# Minibinder interface with a GIY-YIG nuclease family protein

The binder covers a mixed surface on a GIY-YIG nuclease family protein from Pseudomonadota. A strand and a neighboring helical stretch present aromatic and aliphatic side chains, flanked by loops and by helices bearing charged residues. The 82-residue minibinder meets this surface with helix 3, a loop and the start of helix 1.

Target sequence: MPSGTYYVYILASGLYGTLYIGVTNNVRTRVEQHRAGRGSIFVKQYGVTRLVHVEEFASSLEAIAREKQLKNWRRDWKIRLIEEANPDWSDLSHLL

Starting binder: MDAIEALKQQLVENRALLEGAERGEPGVARRAKKLLATDDGFADYDPEGMSRAELRAVLERFFNHLEQMLEELEWEERRRRQ

Structure prediction before any mutation:
Amino acid sequence: MPSGTYYVYILASGLYGTLYIGVTNNVRTRVEQHRAGRGSIFVKQYGVTRLVHVEEFASSLEAIAREKQLKNWRRDWKIRLIEEANPDWSDLSHLL
Amino acid sequence: MDAIEALKQQLVENRALLEGAERGEPGVARRAKKLLATDDGFADYDPEGMSRAELRAVLERFFNHLEQMLEELEWEERRRRQ
Repeated sequence: MPSGTYYVYILASGLYGTLYIGVTNNVRTRVEQHRAGRGSIFVKQYGVTRLVHVEEFASSLEAIAREKQLKNWRRDWKIRLIEEANPDWSDLSHLL
Repeated sequence: MDAIEALKQQLVENRALLEGAERGEPGVARRAKKLLATDDGFADYDPEGMSRAELRAVLERFFNHLEQMLEELEWEERRRRQ
């Protein structure tokens, strides 16, 4: 398995908006792709481009397991997770 | 077409590919590559270079991904109509 840092990230269309959960080894590039309209039709039609949550992992297997876990959560639980570190749903892309 | 219809069509294709992979049907990897390319998060996968087990795993992961996105859009559509 390739070594390196992997990220689970959550994009939102805005405060309490629609959510997109993904995994990448380069979150900056991935966010730029979403903003350029190269993402899924989901992202393009609903403007799901604000980076509201990021988690770092040492392996892709750990990141994928976390992604699966988060996708099984209720919406309320995802909101609570975002707000623990980002109560205002600020765009975190500048931290990258 | 709107995003909900597109996601439903992609789920149908994803299921067909999972069934084809189970049976060892030829051409599944090529079709999977086209399907995965619809989402930048999955576009870098190379299904033609995968074992059957790897291909099945990535298609199952993409199926869950599509289901989650569909659930989010259906929630957003209900909210907007309120």

All structures and binding effects described here are computed rather than measured. Each mutant is built on the running best, initially the starting binder, and compared with it. Substitutions are always in the binder.

## The binder loop and the polar contacts of helix 3

With glycine 41 to tyrosine, predicted binding weakens. The loop glycine only grazes target Tyr20 and Arg30, and the mutant cannot be placed reliably on the target. A ring may crowd this spot, or the loop may need glycine's flexibility.

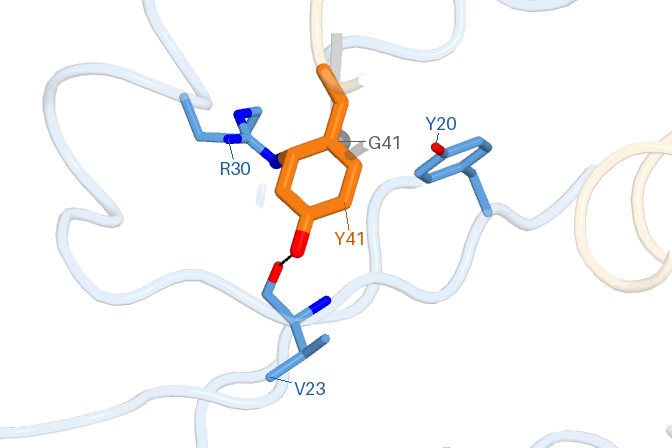
Glycine 41 to tyrosine, with the old side chain in gray, the new one in orange, and target Tyr20, Val23 and Arg30 in blue. In every panel, a dashed line is a polar contact in that particular model; the text goes by what most predictions agree on, which may be fewer bonds.

Swapped into the running best, glutamine 68 to asparagine and tryptophan 75 to tyrosine impair modelled binding. On helix 3, binder Gln68 rests against target Lys71, and binder Trp75 against target Thr18 and Arg75. The mutant's position is uncertain, but both replacements are smaller and may fall short of these partners.

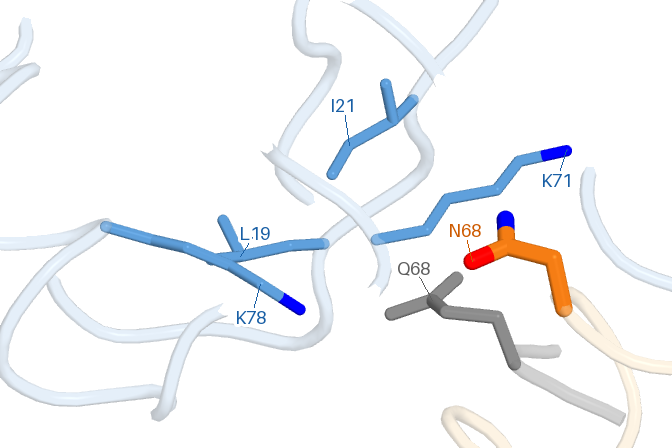
Glutamine 68 to asparagine, near target Leu19, Ile21, Lys71 and Lys78.

In the mutant with arginine 61 to tyrosine and arginine 79 to histidine, predicted recognition of the target is far poorer. Binder Arg61 lies against target Ile64 and forms a salt bridge with target Glu67, whereas binder Arg79 has no lasting contact. No dependable complex emerges; loss of the charge pair is a plausible cause, though the substitutions are not separated.

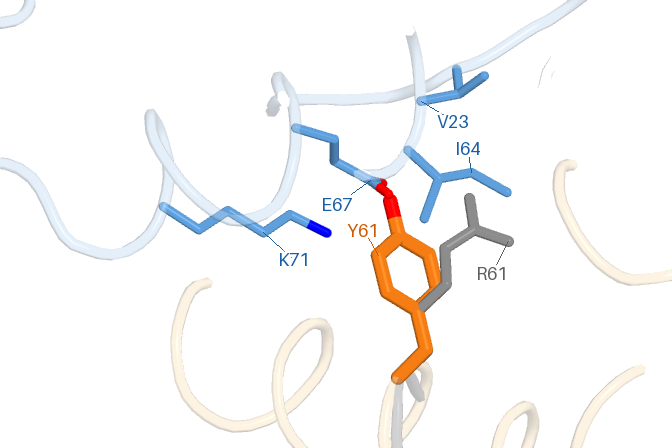
Arginine 61 to tyrosine, overlaid on the earlier design's pose, with target Ile64, Glu67 and Lys71.

Computed affinity following aspartate 39 to glycine and aspartate 40 to tyrosine turns out lower. In the binder loop, Asp39 hydrogen-bonds to target Tyr20 and touches target Ser40. Binder Asp40 makes a backbone hydrogen bond to target Arg30 and leans on target Arg38. The new contacts are unresolved, but glycine has no side chain to offer the target tyrosine.

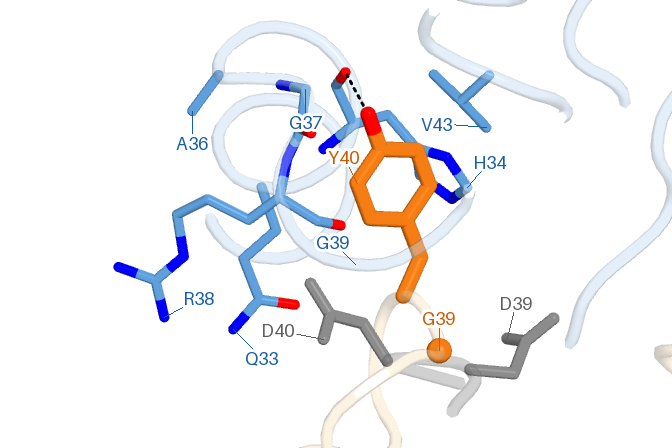
Aspartate 39 to glycine and aspartate 40 to tyrosine, with target Gln33, His34, Arg38 and Gly39.

With aspartate 39 to methionine alone, predicted binding weakens sharply, and no clear binding mode remains. Methionine is longer and cannot reproduce the carboxylate's hydrogen bond to target Tyr20, which suggests that a short polar group suits this position.

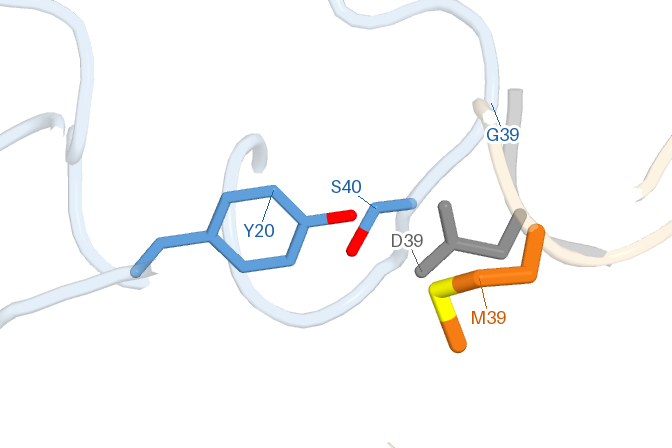
Aspartate 39 to methionine, beside target Tyr20, Gly39 and Ser40.

## Packing around target His34, Tyr20 and Phe42

Introduced together, aspartate 40 to valine and methionine 69 to leucine greatly boost modelled binding. Binder Val40 gives up the backbone hydrogen bond and nestles against target Arg30, Gln33, His34 and Gly39. Binder Leu69 keeps methionine's partners, target Tyr20 and Phe42. Valine may fill its site better, and the less flexible leucine may settle more easily against the rings, but neither can take sole credit. Both are carried forward in the new running best.

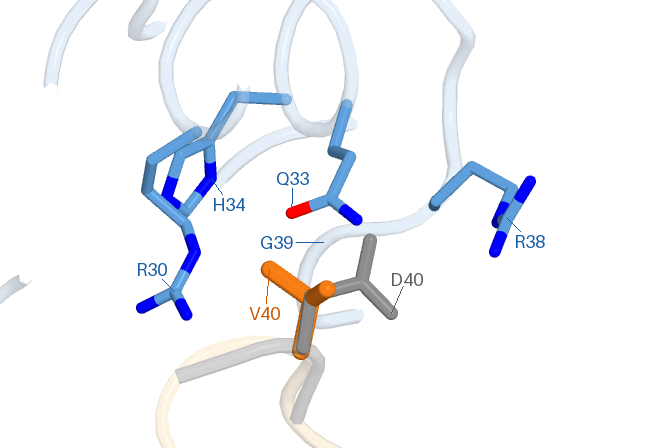
Aspartate 40 to valine, among target Arg30, Gln33, His34, Arg38 and Gly39.

In the leucine 69 to phenylalanine mutant, predicted recognition is far poorer than in the running best. The ring still meets target Tyr20 and Phe42, but other contacts shift. Binder Ala3 and Ala6 leave target Ile41, binder Ala3 and Leu7 reach target Phe42, and binder Asp39 stops packing against target Tyr20. Although binder Val40 gains a backbone hydrogen bond to target Gly39, the added bulk appears to disturb the overall fit.

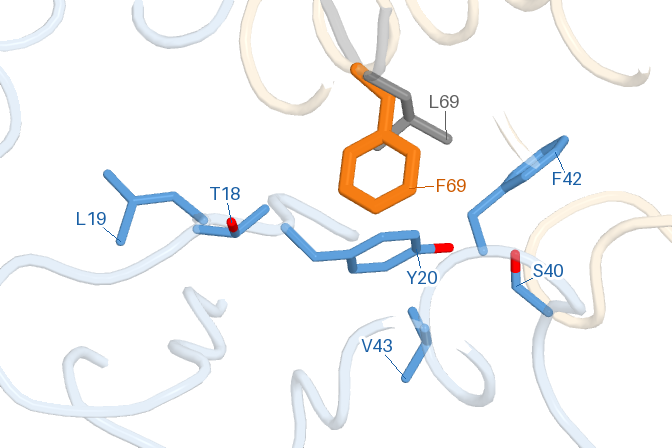
Leucine 69 to phenylalanine, with target Leu19, Tyr20, Ser40 and Phe42.

## Helix 3 along the target strand and aromatic patch

Computed affinity following tryptophan 75 to tyrosine, now on its own, is lower. Tyrosine stays against target Arg75 but loses target Thr18, suggesting that the broader indole is needed to span both.

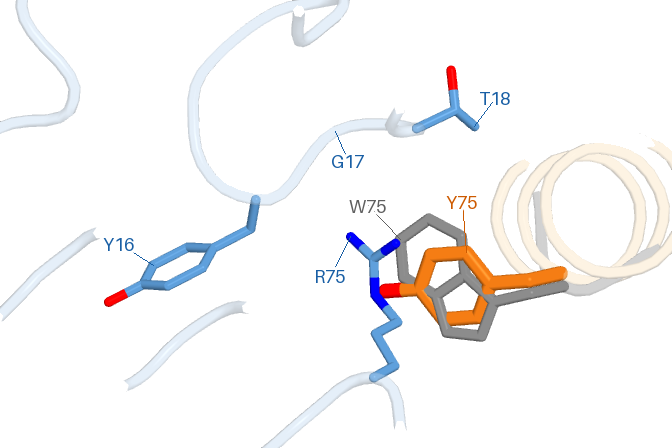
Tryptophan 75 to tyrosine, near target Gly17, Thr18 and Arg75.

With histidine 65 to glutamine and glutamate 76 to isoleucine, predicted binding weakens. Binder Gln65 keeps histidine's hydrogen bond to target Lys71 and adds others to target Tyr20 and the backbone of target Ile21. Binder Ile76 still touches target Thr18 and Tyr46. However, packing against target Lys71 is lost at position 65, and binder Glu77 and Arg80 both disengage from target Tyr46. These losses may outweigh the added hydrogen bonds.

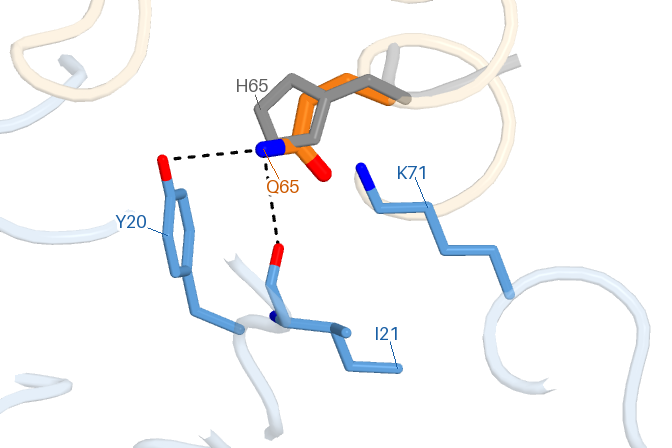
Histidine 65 to glutamine, with target Tyr20, Ile21 and Lys71.

Placed in the running best, histidine 65 to glutamate and leucine 69 to alanine severely impair modelled binding, leaving no trustworthy arrangement of the complex. Both original side chains press against target Tyr20, and the leucine also covers target Phe42. Glutamate could in principle pair with target Lys71, but that probably cannot replace the packing removed.

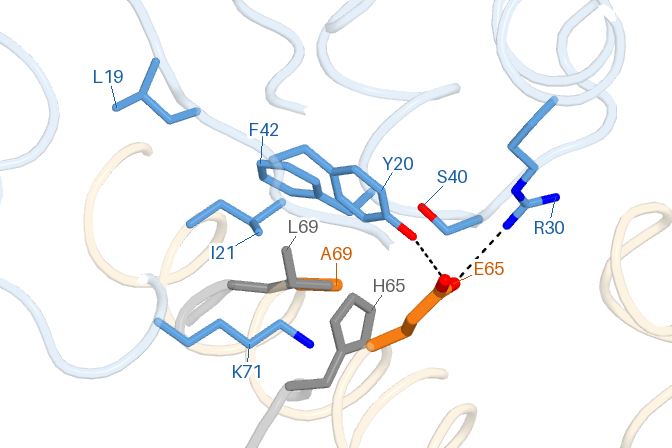
Histidine 65 to glutamate and leucine 69 to alanine, with target Tyr20, Phe42 and Lys71.

In the mutant with glutamate 72 to asparagine and leucine 73 to phenylalanine, predicted recognition is much poorer. Binder Glu72 hydrogen-bonds to the backbone of target Leu19 and forms a salt bridge with target Arg75, while binder Leu73 sits against target Phe42 and Tyr46. The mutant has no well-defined placement, so crowding by the new ring and loss of the charge both remain possible causes.

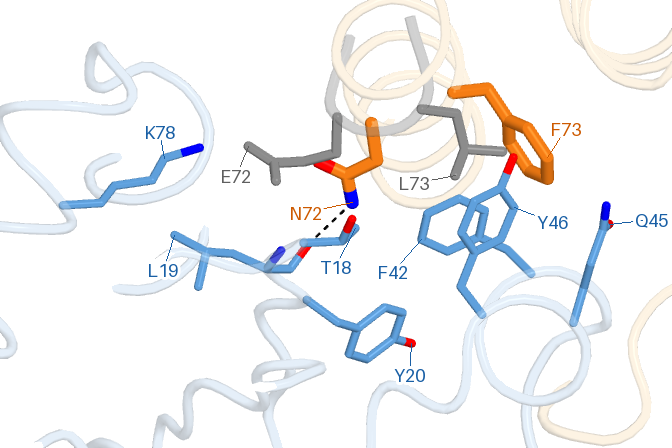
Glutamate 72 to asparagine and leucine 73 to phenylalanine, with target Leu19, Phe42 and Tyr46.

Computed affinity following leucine 73 to alanine turns out far higher. Alanine still touches target Phe42 and Tyr46, and contacts appear elsewhere: binder Asp2 hydrogen-bonds to target Gln45, binder Leu7 meets target Phe42, and binder Trp75 reaches target Gly17. The small side chain may let both helices settle closer to the target. This mutant becomes the running best.

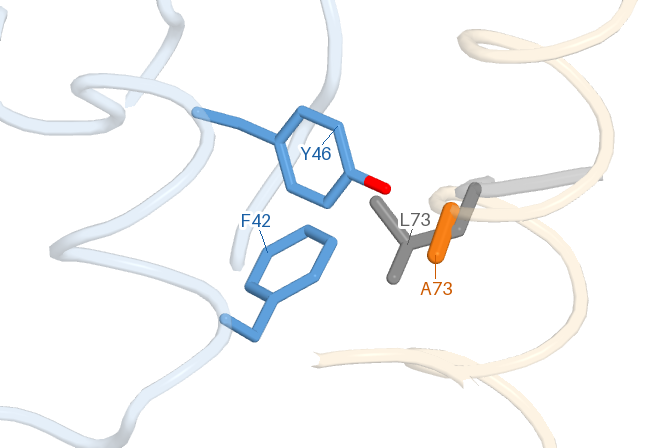
Leucine 73 to alanine, beside target Phe42 and Tyr46.

## Helix 1 and the binder's amino terminus

With leucine 7 to lysine, predicted binding weakens greatly. Where leucine rests on target Phe42, lysine only brushes that ring and target Ile41. Binder Asp2 also loses its bond to target Gln45, and binder Ala6 its contact with target Ile41. A charge probably sits poorly on this hydrophobic patch.

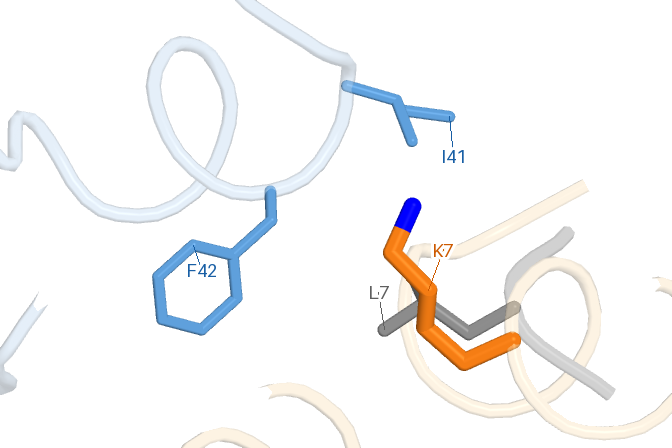
Leucine 7 to lysine, near target Ile41 and Phe42.

Swapped into the running best, aspartate 2 to asparagine and leucine 7 to isoleucine leave modelled binding about the same and are not kept. Isoleucine preserves the contact with target Phe42, while asparagine loses the hydrogen bond to target Gln45. Hydrophobic packing seems to matter more here than that bond.

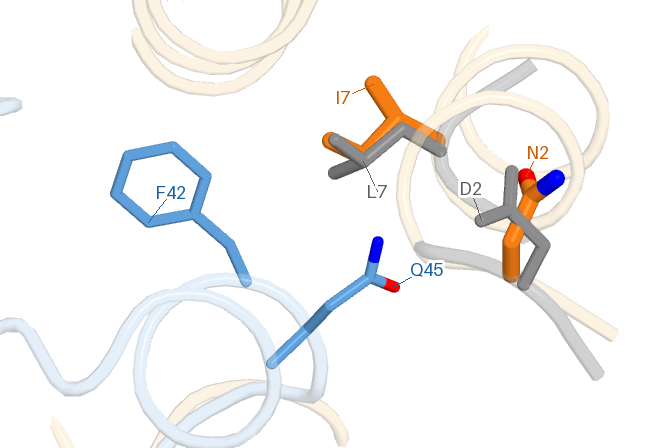
Aspartate 2 to asparagine and leucine 7 to isoleucine, with target Phe42 and Gln45.

## The loop glycine and the middle of helix 3

In the glycine 41 to tryptophan mutant, predicted recognition is far poorer. Unlike glycine, tryptophan hydrogen-bonds to target Tyr20 and His34 and lies against target Arg30 and His34, but binder Asp39 loses its packing against target Tyr20. As with tyrosine at this position, bulk or loop strain may cost more than any new contacts return.

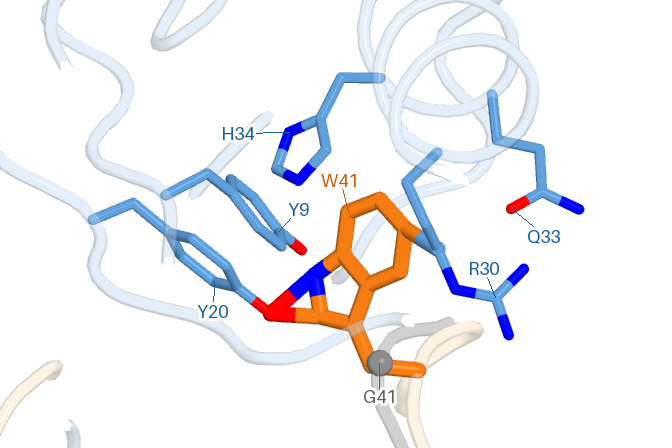
Glycine 41 to tryptophan, among target Tyr20, Arg30, Gln33 and His34.

Computed affinity following asparagine 64 to tryptophan and glutamate 72 to asparagine is essentially unchanged, so the running best stands. Either side chain at binder position 64 only skims target Asn72. The new asparagine at binder position 72 loses the salt bridge to target Arg75, but keeps the bond to the backbone of target Leu19 and adds one from its own backbone to target Thr18. Binder Leu7 slips off target Phe42. Tolerance of asparagine here hints that phenylalanine at binder position 73 was the greater problem earlier, although the backgrounds differ.

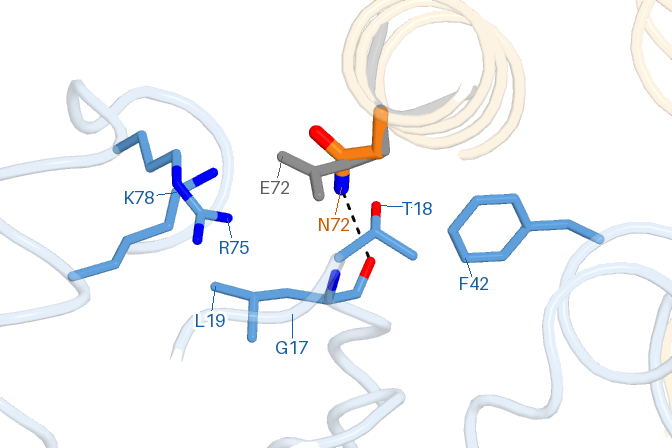
Glutamate 72 to asparagine, with target Thr18, Leu19, Phe42 and Arg75.

## The whole interface

The best design overall carries aspartate 40 to valine, methionine 69 to leucine and leucine 73 to alanine. It is predicted to bind far better than the start, with a confidently modelled interface.

Final binder: MDAIEALKQQLVENRALLEGAERGEPGVARRAKKLLATDVGFADYDPEGMSRAELRAVLERFFNHLEQLLEEAEWEERRRRQ

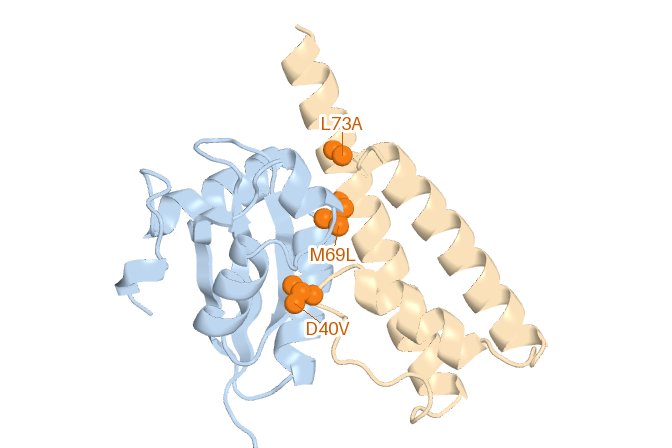
The final complex, with the target in pale blue, the binder in pale orange and side chains that differ from the start as orange spheres.

The predictions favor closely fitted nonpolar side chains over target Tyr20, Phe42 and Tyr46: leucine at binder position 69, alanine at 73, and leucine or isoleucine at 7. In the binder loop they favor aspartate at 39, glycine at 41 and valine at 40, the last introduced only alongside Leu69. Along helix 3, binder Trp75 spans target Thr18 and Arg75. Paired substitutions suggest, less directly, keeping binder Arg61 opposite target Glu67 and binder His65 against target Tyr20 and Lys71, with a polar side chain at binder position 72 to bond to the strand's backbone.

The models disfavor large rings at binder positions 41 and 69, and probably 73, as well as lysine at 7, methionine at 39 and tyrosine at 75. On this surface, extra contacts do not appear to help when they displace the packing around them.